# Side-chain swaps in a minibinder against a bacterial pyrophosphokinase

A valine in a surface loop stood out at this site, ringed in the starting model by side chains from different parts of the binder. It belongs to the target, 2-amino-4-hydroxy-6-hydroxymethyldihydropteridine pyrophosphokinase from Verrucomicrobiae, and the binder was an 81-residue helical miniprotein. Structures and outcomes alike were computed rather than measured, with each effect judged by comparing predicted interfaces.

Target sequence: MPKIGLSLGSNLGDRLANLSIAVRRLEPVRSSEHFLVSSVYETDPVGCPPGSPSFYNATIEIETELTPLALLEETQRLEIQMGREEDHEKNAPRPIDIDLLYYGDLVVESPDLALPHPRMYQREFVLRPLREIRPDLVSEELLSSVSNQEEKVAPIEGRINVPDPV

Starting binder: DEYRMFLRLFVSVFRELRDGDKDHEPRFELLFRLLKRAPDPEEIIRRFERKFSRVKLSPRQRRIFRRLVRRLLRRLREEER

This is the structural model for those sequences.
């Protein structure tokens, strides 16, 4: 069963709660007890409007029987659902970003889906949490190559609530 | 097993070359340095070839892939493991 990497991010509302809710809502997607979750990191908002709040970021690893496209559709559905619950408006800002990083060893190069994620290996806020749970996927040299001393990526004391295995 | 990291770095370099990104050289050098330390870097590259045989690529993209593979192999021979 393929290992699935996901990156979670939130810079709106109760950021830690949003990450925890996202993990809980991903529970039906899981097909096994396999579950890795990183510490939560506070990170500077890259590519956001000036004055945007900092992000909380984490990575998780799960197993699923969903196809790559079905999984992508489900993560997008959850992002939208959580946005509507927060603001109750169509097209409301989403309190959560859920990015599909990898789906086993698949390499996919299509307009609808690119795996591994096109930008994962350029982003310290992905790689630092990922190295915590999968150090075989992120060497120190790789992490150093993307680190920017001018942009914060640092762990916080709070953690995502880890759901019990089903 | 670091194979998955090597594969994803290789894909990252391939995409930068496909997109004409002039910043691909530092990532290529990182990939090469990491591969050089592996027990059998040429077998890892053969595994890349097998993986990519199943990937839909245009003729231009296939040429970029082949050039990248040849460059890695040439560098490995010149520097000895």
């Amino acid at each position: 069963m393929p290992k699935i990497g996901l990156s979670l991010g939130s810079n709106l509302g109760d950021r830690l709660a949003n990450l925890s809710i996202a993990v809980r809502r991903l529970e039906p997607v899981r097909s096994s007890e396999h579950f890795l979750v990183s510490s939560v990191y506070e990170t500077d908002p890259v590519g956001c409007p000036p004055g945007s709040p900092s992000f909380y970021n984490a990575t998780i690893e799960i197993e699923t029987e969903l196809t790559p496209l079905a999984l992508l559709e489900e993560t997008q559905r959850l992002e939208i659902q959580m946005g509507r619950e927060e603001d109750h408006e169509k097209n409301a800002p989403r309190p959560i970003d859920i990015d599909l990083l990898y789906y086993g060893d698949l390499v996919v190069e299509s307009p609808d889906l690119a795996l591994p994620h096109p930008r994962m290996y350029q982003r310290e806020f992905v790689l630092r949490p990922l190295r915590e749970i999968r150090p075989d996927l992120v060497s120190e040299e790789l992490l150093s190559s993307v680190s920017n001393q001018e942009e914060k990526v640092a762990p916080i004391e709070g953690r995502i609530n880890v759901p019990d295995p089903v | 097993d670091e194979y998955r990291m090597f594969l994803r770095l290789f894909v990252s370099v391939f995409r930068e070359l496909r997109d004409g990104d002039k910043d691909h050289e530092p990532r290529f050098e990182l990939l090469f340095r990491l591969l050089k330390r592996a027990p059998d870097p040429e077998e890892i590259i053969r595994r890349f070839e097998r993986k990519f045989s199943r990937v839909k690529l245009s003729p231009r993209q296939r040429r970029i892939f082949r050039r990248l593979v040849r460059r890695l192999l040439r560098r490995l021979r010149e520097e000895e493991r």

The binder's first helix lay across that valine, Val107, and the target's Pro116, Tyr121 and Leu137. Around this patch, basic binder side chains paired with the target's Asp105, Glu109 and Glu141.

## Asp1 to His

In a word, the prediction for Asp1 to His was worse. The aspartate at the binder's N-terminus had only grazed the target's Asp136, and histidine found no lasting partner. Contacts this faint did not explain the decline, and Asp1 stayed.

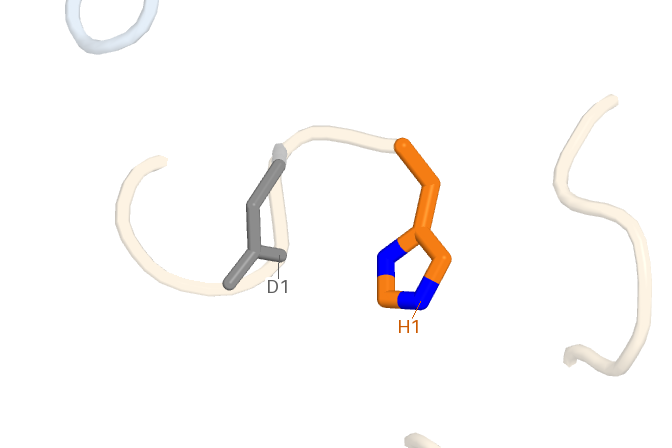
Asp1 to His, with the old binder laid onto the new pose, the old side chain gray and the new one orange; target residues, blue in close-ups, were too distant to draw. Dashes in these pictures mark polar contacts in a single prediction; the text counts only contacts that most of the models share.

## Arg15 to Trp

Bearing Arg15 to Trp, the binder was predicted to hold the target less strongly than the starting design did. From the first helix, arginine had formed a salt bridge with the target's Glu109 and hydrogen bonds to the backbone of Leu115 and Pro116. Tryptophan instead lay against the target's Ala114, Leu115, Pro116 and Pro118. Elsewhere, binder Arg8 gained a salt bridge to Asp105, and binder Arg4 came away from Leu137.

The added packing apparently could not replace a charged group that satisfied both a carboxylate and backbone carbonyls. Arg15 was kept.

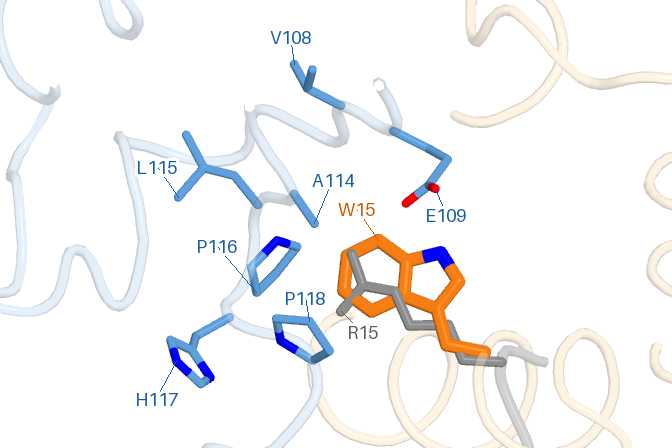
Arg15 to Trp, with target residues including Glu109, Ala114, Leu115, Pro116 and Pro118.

## Arg18 to His

Carrying Arg18 to His, the binder was severely impaired in modelled binding relative to the best design so far. Arg18, a turn further along the first helix, had also paired with the target's Glu109. The variant could not be placed reliably, so its contacts were unknown. Histidine is shorter and mostly uncharged at neutral pH, and probably could not sustain the salt bridge. The swap was dropped.

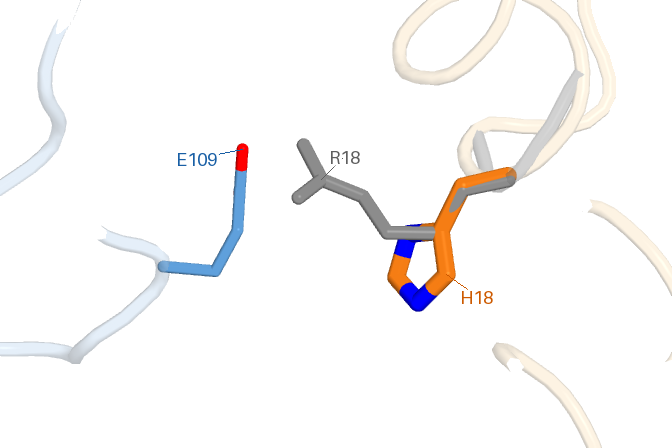
Arg18 to His beside the target's Glu109, with the variant laid onto the earlier pose.

## Leu7 to Glu

There was reason to expect that Leu7 to Glu would make binding much weaker. This first-helix leucine had rested on the target's Val107, and with glutamate no trustworthy complex emerged. The swap likely removed a hydrophobic contact while bringing a negative charge near the target's Asp105. Leu7 remained.

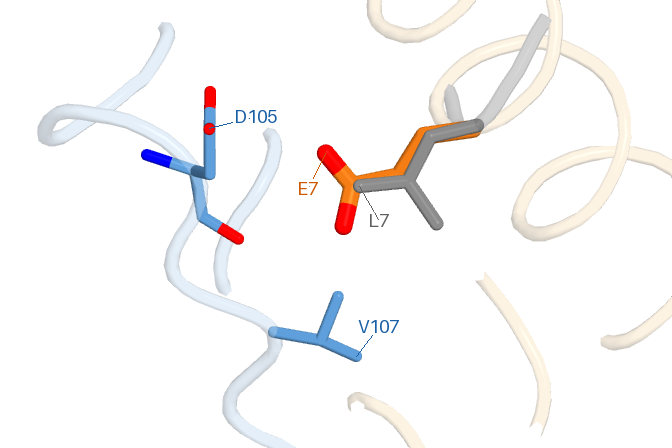
Leu7 to Glu, overlaid on the earlier pose, with the target's Asp105 and Val107.

## Arg4 to Tyr

In the modelled complex, Arg4 to Tyr was an affinity-enhancing change. Near the start of the first helix, arginine had touched the target's Asp105 and Leu137 and formed a salt bridge with the former, but it also sat close to the target's positive Arg134. Tyrosine retained only the packing against Asp105. Meanwhile, binder Lys51 gained a salt bridge to Asp105, and the backbone of binder Asp1 formed a hydrogen bond to Asp136.

A neutral ring plausibly relieved the repulsion while lysine took over the charge pairing. This variant became the best design so far, and Tyr4 was carried forward.

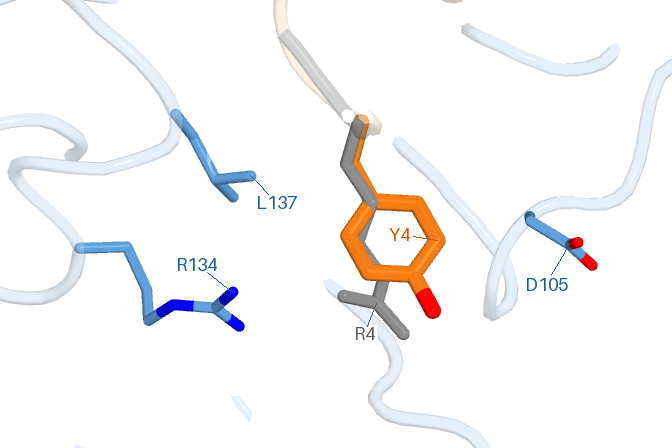
Arg4 to Tyr among the target's Asp105, Arg134 and Leu137.

## Glu2 to Ser

Taken alone, Glu2 to Ser was predicted to bind less tightly than the Tyr4 design it was made from. In the binder's N-terminal loop, both side chains merely brushed the target's Asp136. However, the neighbouring hydrogen bond from the binder's Asp1 backbone to Asp136 disappeared, which may have contributed. Glu2 was retained.

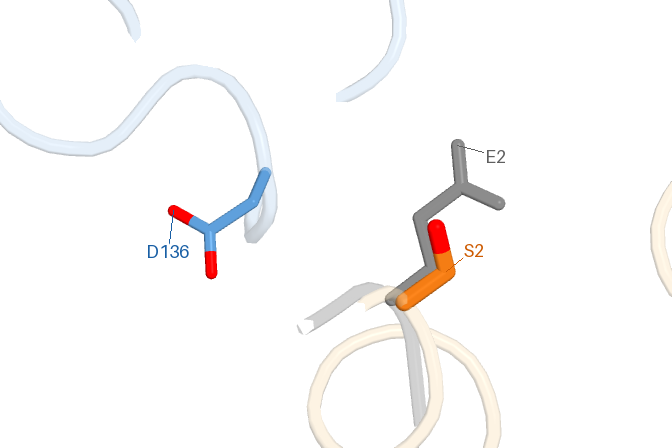
Glu2 to Ser near the target's Asp136.

## Gln61 to Met

The one-word summary of the computed result for Gln61 to Met was worse. Glutamine, in the fourth helix, had no stable contact with the target. Methionine just reached the target's Glu109, and binder Met5 gained packing against Tyr121. These additions did not account for the decline, and the swap was set aside.

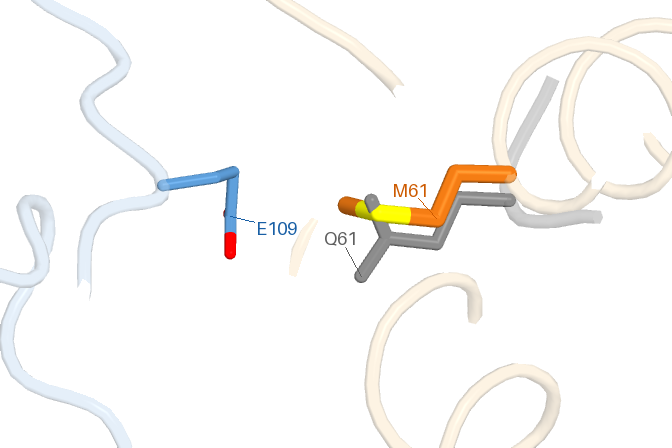
Gln61 to Met with the target's Glu109.

## Lys51 to Phe

With Lys51 swapped to Phe, the binder was expected to bind far less strongly. From the third helix, lysine had lain against the target's Asp105 and Val107, engaging Asp105 through both a salt bridge and a hydrogen bond to its backbone. The variant docked differently, with phenylalanine against the target's Glu73, Gln76, Arg77 and Ile80.

Phenylalanine can make neither polar interaction, so the move more likely reflected a lost anchor than a useful new site. Lys51 stayed.

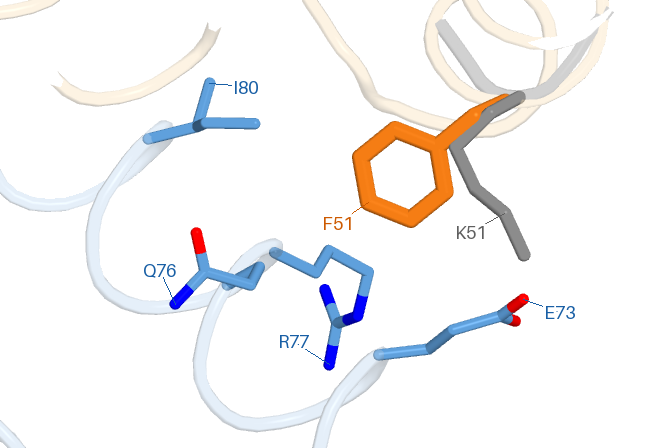
Lys51 to Phe, with the old binder laid onto the new pose beside the target's Glu73, Gln76, Arg77 and Ile80.

## Ser12 to Pro

Carrying Ser12 to Pro, the binder fell far behind the best design so far in predicted binding. Serine had only skimmed the target's Tyr121, yet the variant had no dependable placement. Proline lacks the backbone NH that a helix needs, so it probably distorted the middle of the first helix, which supplied much of the interface. It was not adopted.

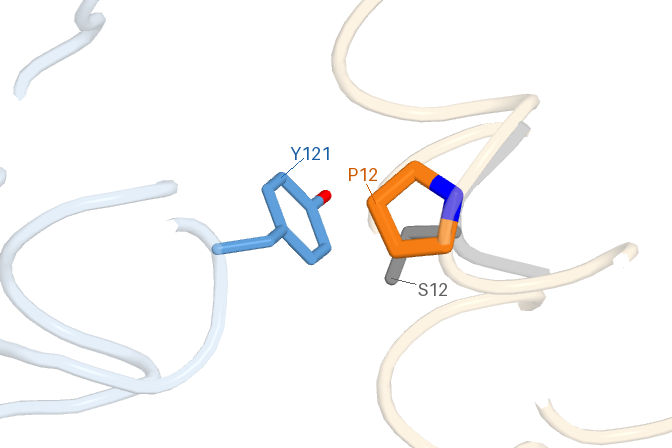
Ser12 to Pro next to the target's Tyr121.

## Arg27 to Val

The calculation gave reason to expect much weaker binding from Arg27 to Val. Arginine had reached from the second helix to hydrogen-bond with the backbone of the target's Tyr121. With valine, the binding arrangement was uncertain. Its short, branched side chain cannot donate that bond and suits helices poorly, and either might have mattered. Arg27 was kept.

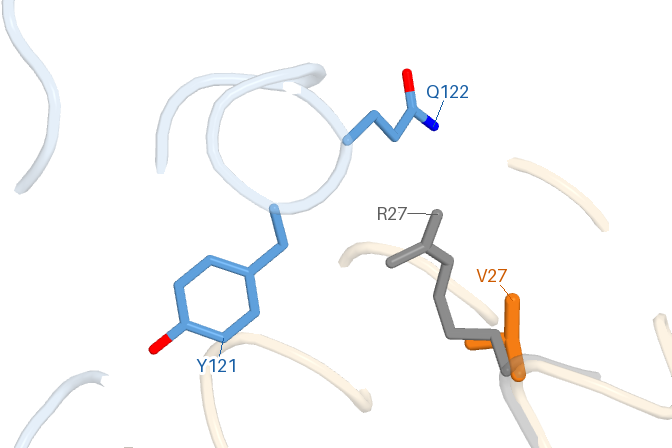
Arg27 to Val, superposed on the earlier pose, with the target's Tyr121 and Gln122.

## Arg18 to Glu

For the predicted complex, Arg18 to Glu was a strongly affinity-reducing change. The swap put an acid where the binder had formed a salt bridge with the target's Glu109, and no convincing docking resulted. Repulsion was plausible, but histidine had also fared very badly, so loss of the long, positive side chain was the simpler shared explanation. Arg18 stayed.

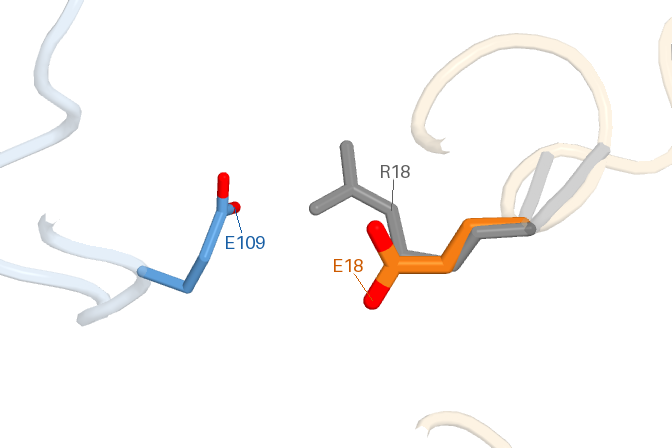
Arg18 to Glu, laid onto the earlier pose, with the target's Glu109.

## Arg27 to Gln

On its own, Arg27 to Gln looked likely in the model to bind less tightly than the best design so far. Glutamine made only glancing contact with the target's Tyr121 and Gln122, and the hydrogen bond to the Tyr121 backbone was gone. The penalty was smaller than with valine, perhaps because glutamine is polar and comfortable in a helix, though without arginine's reach. Arg27 again remained.

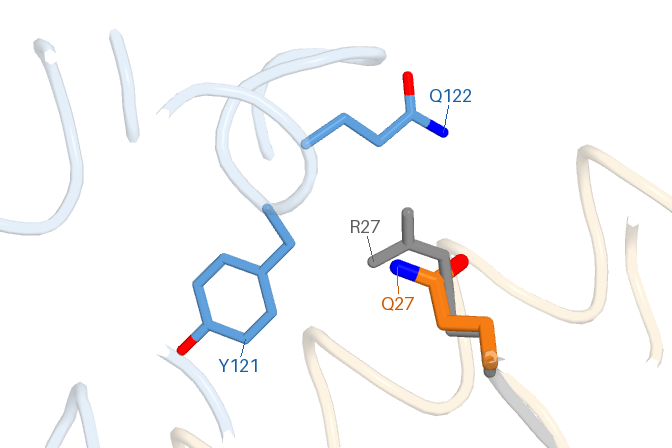
Arg27 to Gln beside the target's Tyr121 and Gln122.

## Phe52 to Tyr

Summed up briefly, Phe52 to Tyr was predicted to be far worse. The third-helix phenylalanine had leaned on the target's Val107, and the variant could not be positioned with any confidence. The added hydroxyl may have crowded that contact or disturbed the binder's own packing, though there were no reliable new contacts to confirm either. The swap was discarded.

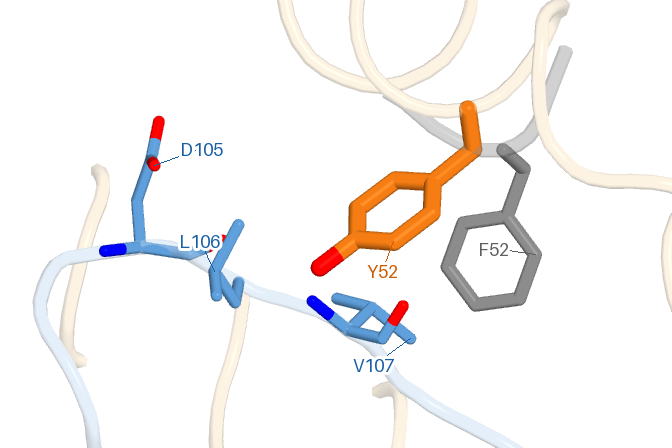
Phe52 to Tyr, overlaid on the earlier pose, with the target's Asp105, Leu106 and Val107.

## Glu2 to Asp

Bearing Glu2 to Asp, the binder was computed to bind less strongly. Aspartate grazed the target's Asp136 as glutamate had, and the backbone hydrogen bond from binder Asp1 was lost, just as with serine. Keeping the charge was therefore not enough, and glutamate may have helped to position the N-terminus. Glu2 stayed.

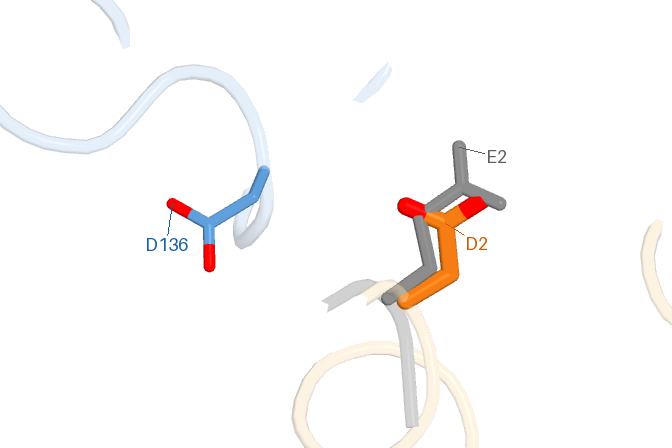
Glu2 to Asp near the target's Asp136.

## Arg8 to Phe

Carrying Arg8 to Phe, the binder was greatly improved in predicted binding over the best design so far. This first-helix arginine had lain among the target's Tyr102, Pro116 and Tyr121, with a hydrogen bond to the Gly104 backbone. Phenylalanine gave up that bond, kept the packing and also reached the target's Leu137. Binder Tyr4 additionally settled against Gly104 and Leu137.

A site lined by tyrosines, proline and leucine probably suited an aromatic ring better than a charge that is costly to remove from water. The gain came even though binder Asp1 lost its hydrogen bond to Asp136, binder Met5 left Leu142 and binder Leu34 left Glu141. Phe8 was kept.

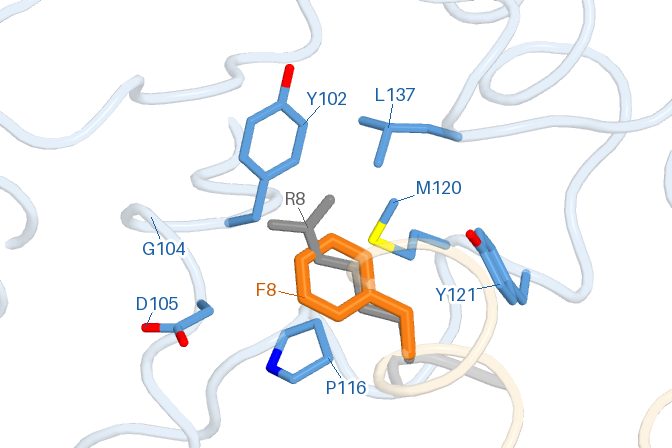
Arg8 to Phe, with target residues including Tyr102, Gly104, Pro116, Tyr121 and Leu137.

## The resulting design

The best design overall combined Arg4 to Tyr with Arg8 to Phe. Its interface was modelled with confidence, and its predicted binding was far better than that of the starting design.

Final binder: DEYYMFLFLFVSVFRELRDGDKDHEPRFELLFRLLKRAPDPEEIIRRFERKFSRVKLSPRQRRIFRRLVRRLLRRLREEER

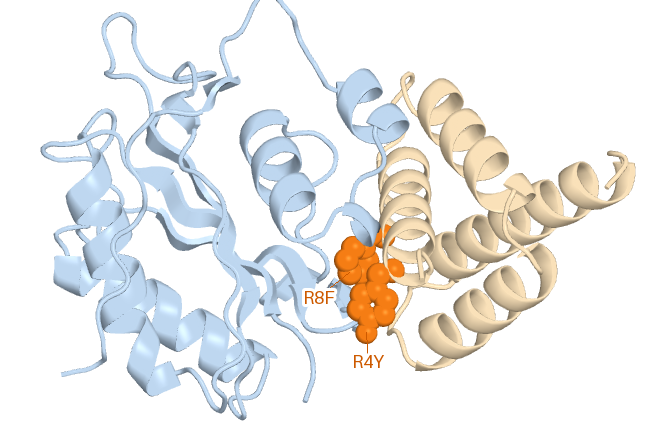
The whole final complex, with the target pale blue, the binder pale orange and the binder's changed side chains, Tyr4 and Phe8, as orange spheres.

## What this target wants from a binder

The predictions favored an uncharged face early in the first helix. That meant phenylalanine at binder position 8 against the target's Tyr102, Pro116, Tyr121 and Leu137, and tyrosine at position 4, where arginine had sat near the target's Arg134. The target's Val107 was best served by nonpolar partners, with binder Leu7 and Phe52 strongly preferred over the more polar replacements tried.

Around that patch, the models favored long, positive binder side chains: Arg15 and Arg18 for the target's Glu109, Lys51 for its Asp105, and Arg27 for its Tyr121 backbone. They argued against shortening these or trading them for rings, against an acid at position 7, and against proline within the first helix. Swaps at the binder's fringe, at positions 1, 2 and 61, also lowered predicted binding, so having little contact with the target did not make a position free to change.